Side-chain changes in an antibody against bacterial ribosomal protein bS18

The target was the bacterial small ribosomal subunit protein bS18: MKEFYPRKKKICQMCAGKSVDYKDVPIITKYINDKGKILPRRMTGACALHQRHIAREVKRARFMGLIPFVK

The starting antibody Fv comprised a heavy and a light variable domain: VH: QVELVQSGAEVKKPGESLKISCKGSGYTFTDFFVGWVRQAPGKGLEWMGIIDPELSWIRYSPSFQGQVTISADKSISTAYLQWSSLKASDTAMYYCARELMETVSYDLDYWGQGTLVTVSS VL: DIALTQPASVSGSPGQSITISCTGTSSVNLRRALVSWYQQHPGKAPKLMIYEDSDRPSGVSNRFSGSKSGNTASLTISGLQAEDEADYYCSSINSSTLTQVFGGGTKLTVL

Computed backbone of the complex, before any changes:
Amino acid sequence: MKEFYPRKKKICQMCAGKSVDYKDVPIITKYINDKGKILPRRMTGACALHQRHIAREVKRARFMGLIPFVK
Amino acid sequence: QVELVQSGAEVKKPGESLKISCKGSGYTFTDFFVGWVRQAPGKGLEWMGIIDPELSWIRYSPSFQGQVTISADKSISTAYLQWSSLKASDTAMYYCARELMETVSYDLDYWGQGTLVTVSS
Amino acid sequence: DIALTQPASVSGSPGQSITISCTGTSSVNLRRALVSWYQQHPGKAPKLMIYEDSDRPSGVSNRFSGSKSGNTASLTISGLQAEDEADYYCSSINSSTLTQVFGGGTKLTVL
């Protein structure tokens, strides 16, 4: 059943042990929108430290040509 | 408070080598790419290249590939731009700048004060 | 080689609005790339005014706005003031080389 539960506050998945690495394109792609822009903290739920890491890994993936700069 | 401090102005002769520096402070240096931009006297801005100071990954503009060396020493939060043999056409202002964290492109939000390099015989 | 085309100069009177254009060339397709804008006063380092087509960094006046239609980006400055007199550069990514490029620059003269 959906929509009968309060929407849970997002938590920082990386504080909970999730790894974000530029080589893992499926994971990296979850942190960009359909235009290729990095999602803001309110959407990722990441703490300030881990949001910086996500941004870095996305930029590294772009640098390596693993994802496009704009979709 | 984020700051990029560049080494002082240089007066050189053609054929001489040069290494100029850009020291970042007030932030975690290895979290941000550092870019280099040239501006010849009275001319526009030219993007030279960018470095990931953590991994030493470097991308050069095609116009500057093989003409300069970009490097970094993360232990002292410093990026470098280096010529093995200067030409008179290298006379320009050189800026280092830090990338904006959350952008798609290599946009530059904090800039050093610039290093004027003059190459004349 | 100029990767992005800008007019060499534009002018306006205080209080007016002006627009500076930036058009992609064969090497940079602005339909598929985000555009940023820089302001540079004489003797100073450039300042980022707009990124990702229309976003303003903290501390940049809302008199500065960016837009893009097709292969042309525009910087609009409303309520023109004397301190807006500067050179303005657009910038974007060349997706073939994965490198950033600047336009040739536009000198804005305020009456």

The site on bS18 was rich in positive charge. Its helical part presented Arg52, Arg56, Lys59, Arg60 and Arg62 alongside the nonpolar Ala55, Phe63 and Met64. Loops supplied Tyr22, the stretch from Lys35 to Ile38, Gly65, and the terminal Phe69, Val70 and Lys71.

Antibody residues are always marked heavy or light here and are numbered sequentially along each chain; unmarked residues belong to the target. All structures and binding effects described below were predicted, and none was measured. Each round altered the template, meaning the best design so far, and was judged against it.

1. Heavy D52W + light A33M was strongly disfavored by the calculation. In the starting design, heavy Asp52 in CDR-H2 formed a salt bridge with Arg60, while light Ala33 in CDR-L1 only grazed Val70. The variant could not be placed reliably on the target, so its contacts were unknown. Lost charge pairing and added bulk were both plausible causes, but neither change could be singled out.

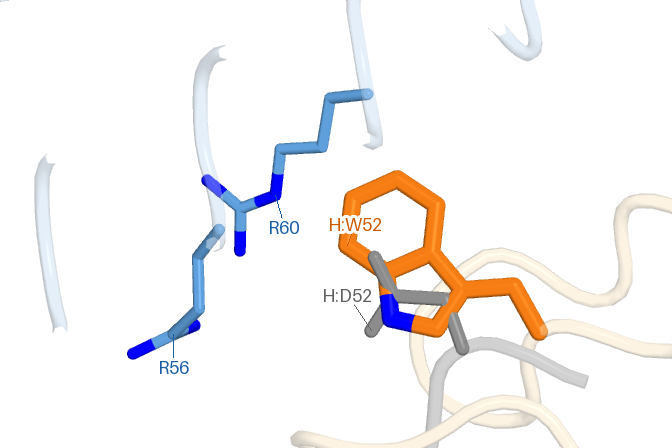
Heavy D52W is shown with Arg56 and Arg60, with the old side chain in gray, the new one in orange and target residues in blue. In every panel, a dashed line is a polar contact in that particular model; the description keeps to bonds found in a majority of the models.

2. The calculation favored heavy S105M, which became part of the template. Heavy Ser105 in CDR-H3 had made only glancing contact with Lys59 and Phe69. With methionine there, the backbone hydrogen-bonded to Lys59, and neighboring heavy Tyr106 settled against Phe63. Since these gains involved the backbone and a neighbor, the benefit may have come from how the loop sat.

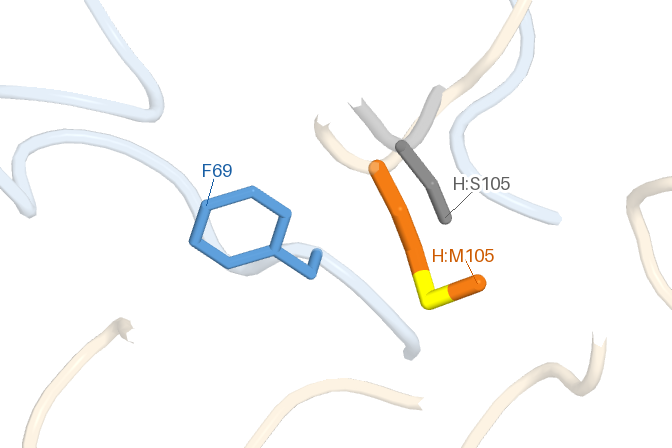
Heavy S105M is shown beside target Phe69.

3. Heavy D31I was disfavored and set aside. In the template, heavy Asp31 of CDR-H1 lay against Arg52 and formed a salt bridge with Arg56. Isoleucine touched both arginines but could not pair with their charge, and light Glu52 also lost its packing against Lys37. Nonpolar contact seemed a poor substitute for an acid at this basic patch.

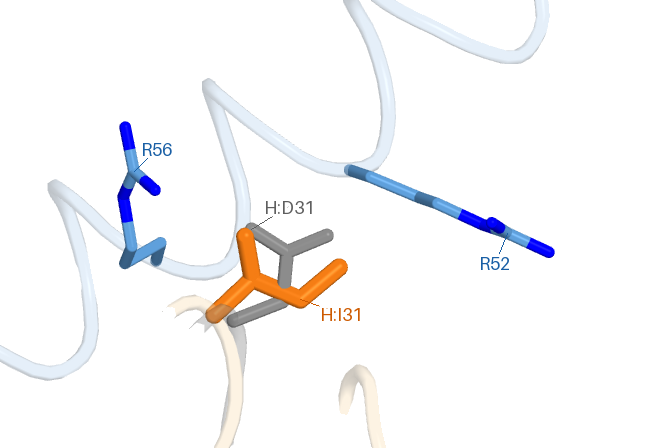
Heavy D31I is shown with target Arg52 and Arg56.

4. Heavy E99Q was disfavored by the calculation, leaving the template as it was. Heavy Glu99 in CDR-H3 had both rested against Lys59 and formed a salt bridge with it. Glutamine, similar in size but neutral, kept only the packing, and heavy Tyr106 lost its contact with Phe63. One reading is that glutamine retained the cost of shielding a polar group from water without the reward of an ion pair.

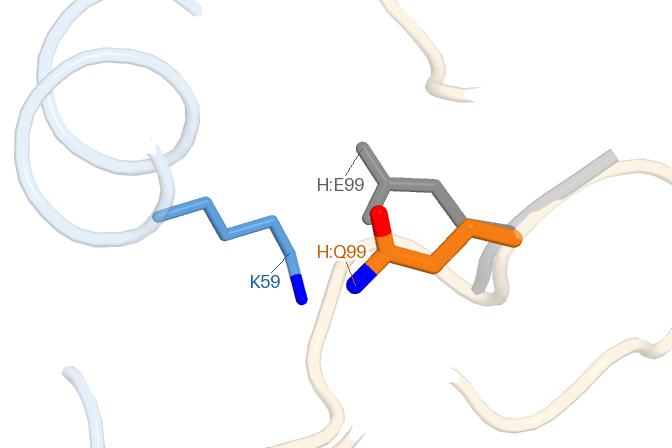
Heavy E99Q appears next to target Lys59.

5. Light L34Y + light L98R was favored, and both changes were carried forward. Light Leu34 in CDR-L1 had contacted Val70; tyrosine kept that contact, lay against Lys37 and hydrogen-bonded to the backbone of Lys35. In CDR-L3, light Arg98 preserved leucine's contact with Phe69, reached Gly65 and hydrogen-bonded to the backbone of Phe63. Both longer side chains thus added a polar bond while retaining packing, a likely source of the gain, although their shares could not be separated.

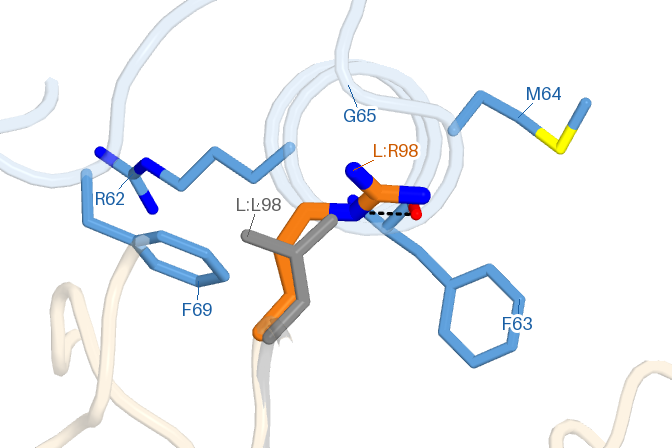
Light L98R is shown among target Arg62, Phe63, Met64, Gly65 and Phe69.

6. Heavy E99V + light A33V was favored by the calculation and gave the next template. Heavy Val99 gave up the salt bridge and scarcely reached Lys59, whereas light Val33 fitted against Val70, which alanine had only brushed. Nearby, heavy Phe33 gained contact with Arg60, heavy Ile50 with Phe63, and heavy Met101 with Lys59 in place of Ala55. Heavy Asp31 lost its packing against Arg56, and heavy Thr103 lost a hydrogen bond to Lys59. Better nonpolar fit may have outweighed the polar losses, but the pair did not reveal whether either valine would help alone.

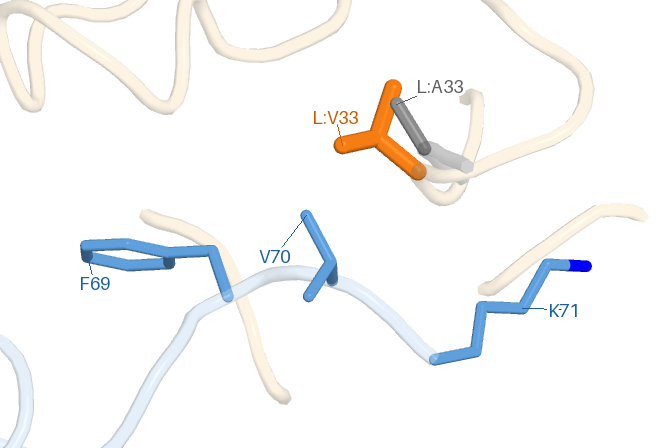
Light A33V is shown with target Phe69, Val70 and Lys71.

7. Light R32Q was neither favored nor disfavored, so the template stood. Like light Arg32 before it, the glutamine in CDR-L1 lay against Val70 and made a backbone-to-backbone hydrogen bond with Lys71. Neither interaction calls for a positive charge, which probably explained the tolerance.

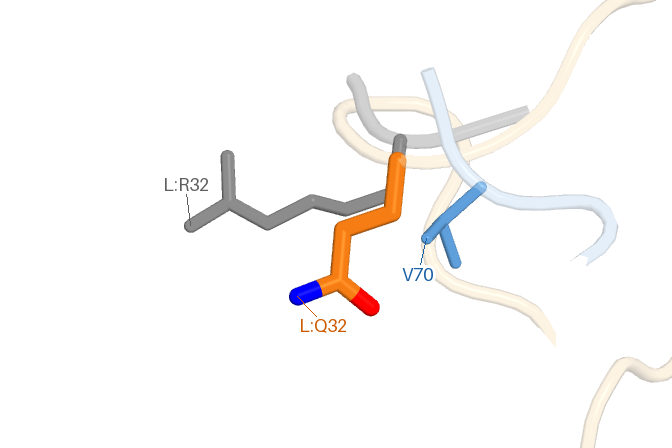
Light R32Q appears beside target Val70.

8. The reversion heavy M105S made little difference to the calculation, and methionine stayed. Serine now made the same backbone hydrogen bond to Lys59, although light Val33 lost its contact with Val70. The advantage seen in round 2 apparently depended on the surrounding sequence: a change that helps one template can become dispensable in a later one.

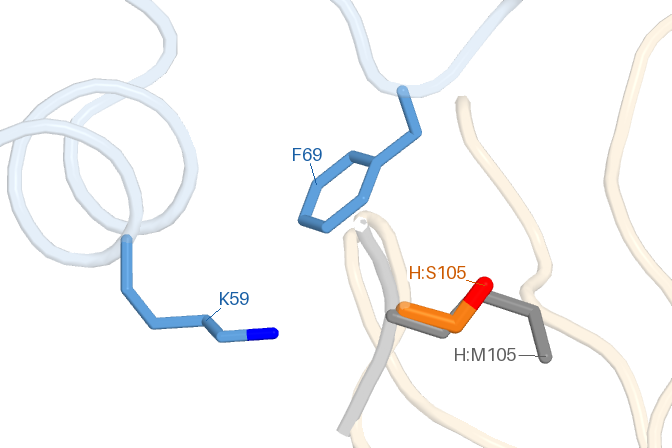
Heavy M105S is shown with target Lys59 and Phe69.

9. Heavy L100F came out about level with the template and was not kept. Leucine and phenylalanine alike only skimmed Lys59 from this CDR-H3 position. The aromatic ring seemed to find no further target surface to cover.

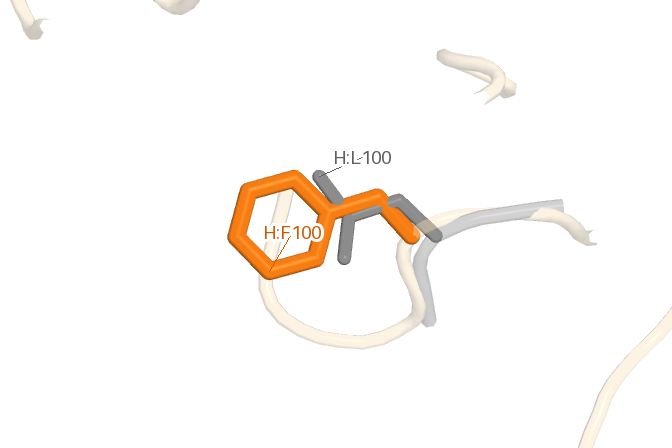
Heavy L100F is shown with no target residue close enough to be drawn.

10. For heavy I58H + light R32K, the calculation showed no clear preference, and neither change was adopted. Heavy position 58 in CDR-H2 remained at the fringe of Phe63 with either side chain. Light Lys32 lost the packing against Val70 but kept the backbone bond with Lys71, suggesting that this side-chain contact contributed little.

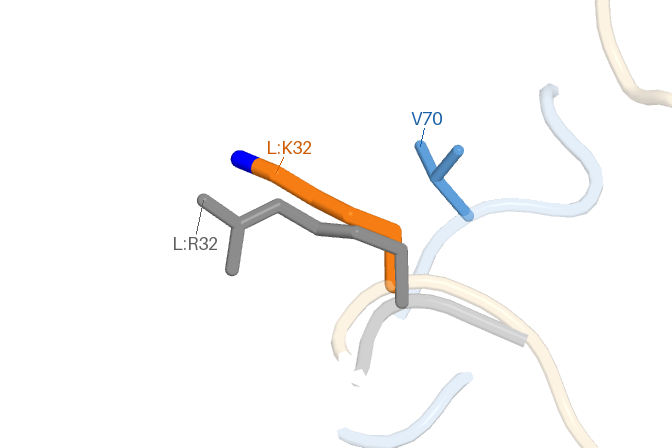
Light R32K is shown near target Val70.

11. Light I93Y was disfavored, so isoleucine remained. Both side chains met Phe69 from CDR-L3, but with tyrosine, CDR-L1 lost contacts: light Arg32 its backbone bond with Lys71, light Val33 its packing against Val70, and light Tyr34 its packing against Lys71. The larger ring may have displaced the target's tail, preserving its own contact at its neighbors' expense.

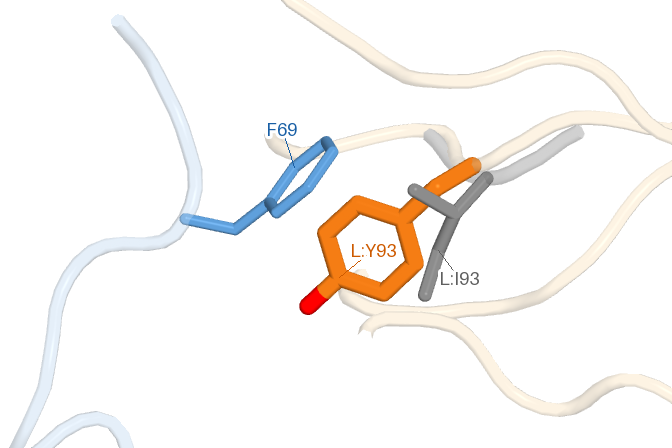
Light I93Y appears with target Phe69.

12. Heavy V99I + light Y34L was disfavored by the calculation and dropped. Heavy Ile99, like valine, hardly reached Lys59. Light Tyr34 had bonded to the Lys35 backbone and lain against Lys37 and Lys71, whereas leucine held no stable contact. Light Asp53 also lost a salt bridge with Lys71, and heavy Phe33 its contact with Phe63. Renewed packing of heavy Asp31 against Arg56 and relief of a like-charge approach between light Lys68 and target Lys71 evidently did not compensate. The contacts pointed toward loss of the tyrosine, though that change was not tested alone.

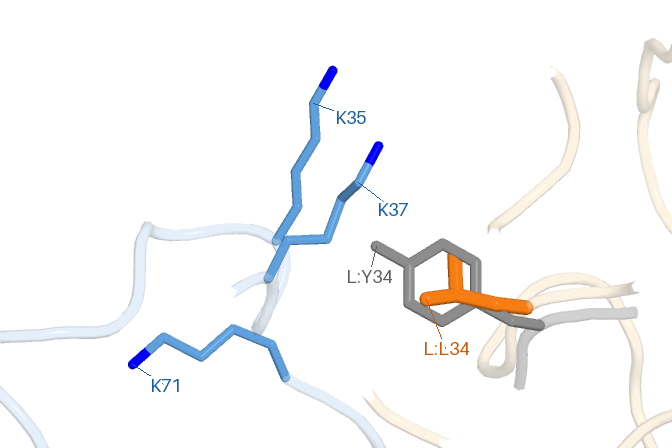
Light Y34L is shown with target Lys35, Lys37 and Lys71.

13. Heavy D52Y + heavy W57E was disfavored, and the template was retained. Heavy Tyr52 replaced the salt bridge to Arg60 with simple packing. Heavy Trp57 had spanned Tyr22, Arg60, Phe63 and Met64, but glutamate reached only the last two, placing a charge beside nonpolar groups. Heavy Leu55 also came away from Arg60, while heavy Asp31 gained packing against Arg56. A looser hold around Arg60 was a plausible cause, to which either change could have contributed.

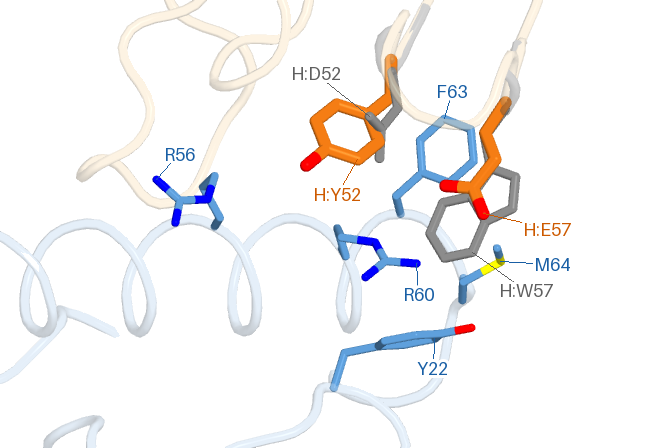
Heavy D52Y + heavy W57E is shown with target Tyr22, Arg56, Arg60, Phe63 and Met64.

14. Heavy W57L + light R32Y left the calculation essentially unmoved and was not carried forward. Of tryptophan's partners, heavy Leu57 kept only Phe63, and light Tyr32 merely brushed Val70 and Lys71, without the backbone bond. Heavy Asp31 gained packing against Arg56. The contacts did not readily explain why these losses cost so little.

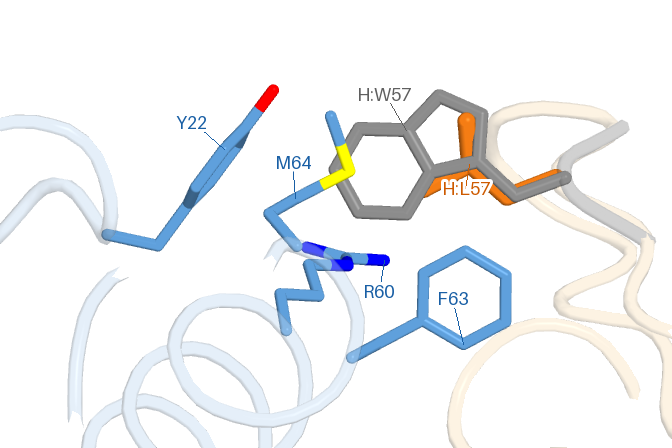
Heavy W57L is shown with target Tyr22, Arg60, Phe63 and Met64.

15. With heavy F32A, the result was neutral and the template unchanged. Heavy Phe32 in CDR-H1 had only grazed Arg52; alanine made no lasting target contact, and heavy Asp31 again gained packing against Arg56. Despite its size, the ring appeared to add little to predicted binding.

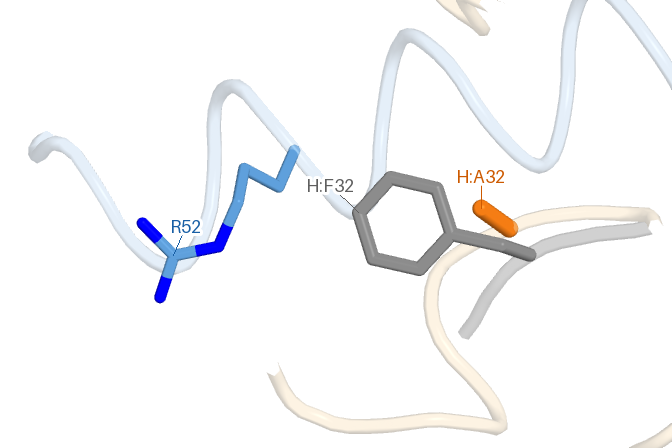
Heavy F32A appears near target Arg52.

16. Light R32Y on its own was neither favored nor disfavored, and arginine stayed. This time tyrosine preserved both the Val70 contact and the backbone bond with Lys71. Its neutrality suggested that heavy W57L had been tolerated in round 14, with no hidden gain from its partner needed to offset it.

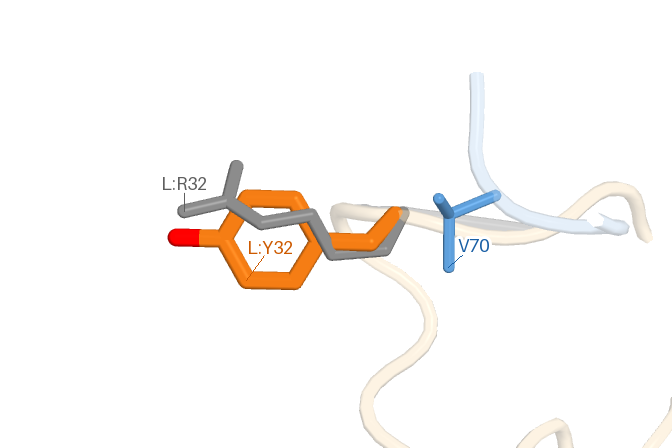
Light R32Y is shown beside target Val70.

17. The calculation disfavored heavy D52Q, which was not adopted. Glutamine lost the salt bridge and scarcely touched Arg60, and heavy Phe33 also lost contact with that arginine. Heavy Met101 shifted from Lys59 to Arg52 and Ala55, and heavy Asp31 gained packing against Arg56. As a single change, this gave the clearest evidence for aspartate at heavy position 52, probably because of its charge, and it agreed with rounds 1 and 13.

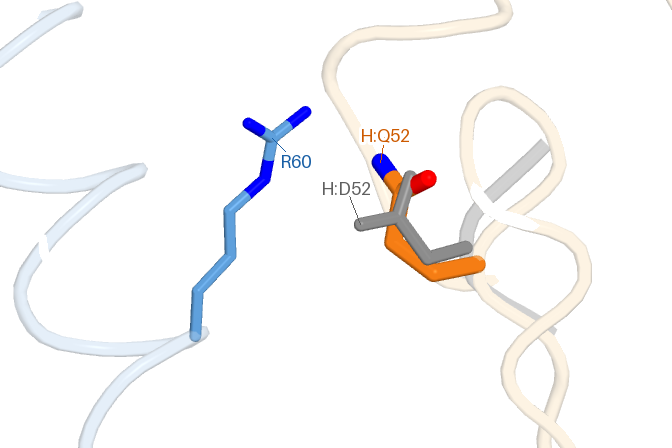
Heavy D52Q is shown with target Arg60.

The best design overall was the template from round 6, carrying heavy E99V + heavy S105M + light A33V + light L34Y + light L98R. The calculation strongly favored it over the start and modelled its interface with confidence. Its sequence was: VH: QVELVQSGAEVKKPGESLKISCKGSGYTFTDFFVGWVRQAPGKGLEWMGIIDPELSWIRYSPSFQGQVTISADKSISTAYLQWSSLKASDTAMYYCARVLMETVMYDLDYWGQGTLVTVSS VL: DIALTQPASVSGSPGQSITISCTGTSSVNLRRVYVSWYQQHPGKAPKLMIYEDSDRPSGVSNRFSGSKSGNTASLTISGLQAEDEADYYCSSINSSTRTQVFGGGTKLTVL

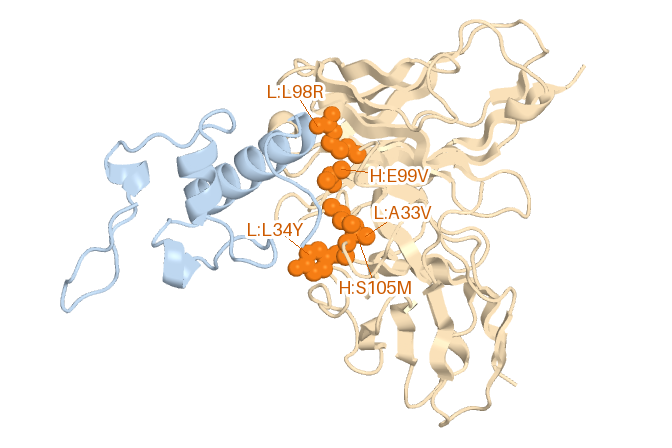
The whole final complex is shown with the target in pale blue, the antibody in pale orange and the side chains that differ from the start as orange spheres.

Against this target, the predictions favored acids facing the helical arginines: heavy Asp31 for Arg52 and Arg56, and heavy Asp52 for Arg60. Light Glu52, light Asp53 and light Asp55 likewise paired with Lys37 or Lys71, though they were never varied. The acid facing Lys59 was less essential, since glutamine at heavy position 99 was disfavored but valine belonged to a favored pair, with CDR-H3 backbone bonds still engaging that lysine.

Around Phe63, Phe69 and Val70, the predictions favored well-fitted nonpolar surfaces, including light Ile93 and light Val33, with either tryptophan or leucine apparently acceptable at heavy position 57. They also favored long side chains able to pack and bond to the target backbone, as light Tyr34 and light Arg98 did together. Heavy positions 32, 58 and 100 and light position 32 tolerated the changes tried, as did heavy position 105 in the final template. The changes to avoid, on these predictions, were removing the acids that faced arginines, putting a bulky ring at light position 93 and, less certainly, giving up light Tyr34 or placing an acid at heavy position 57.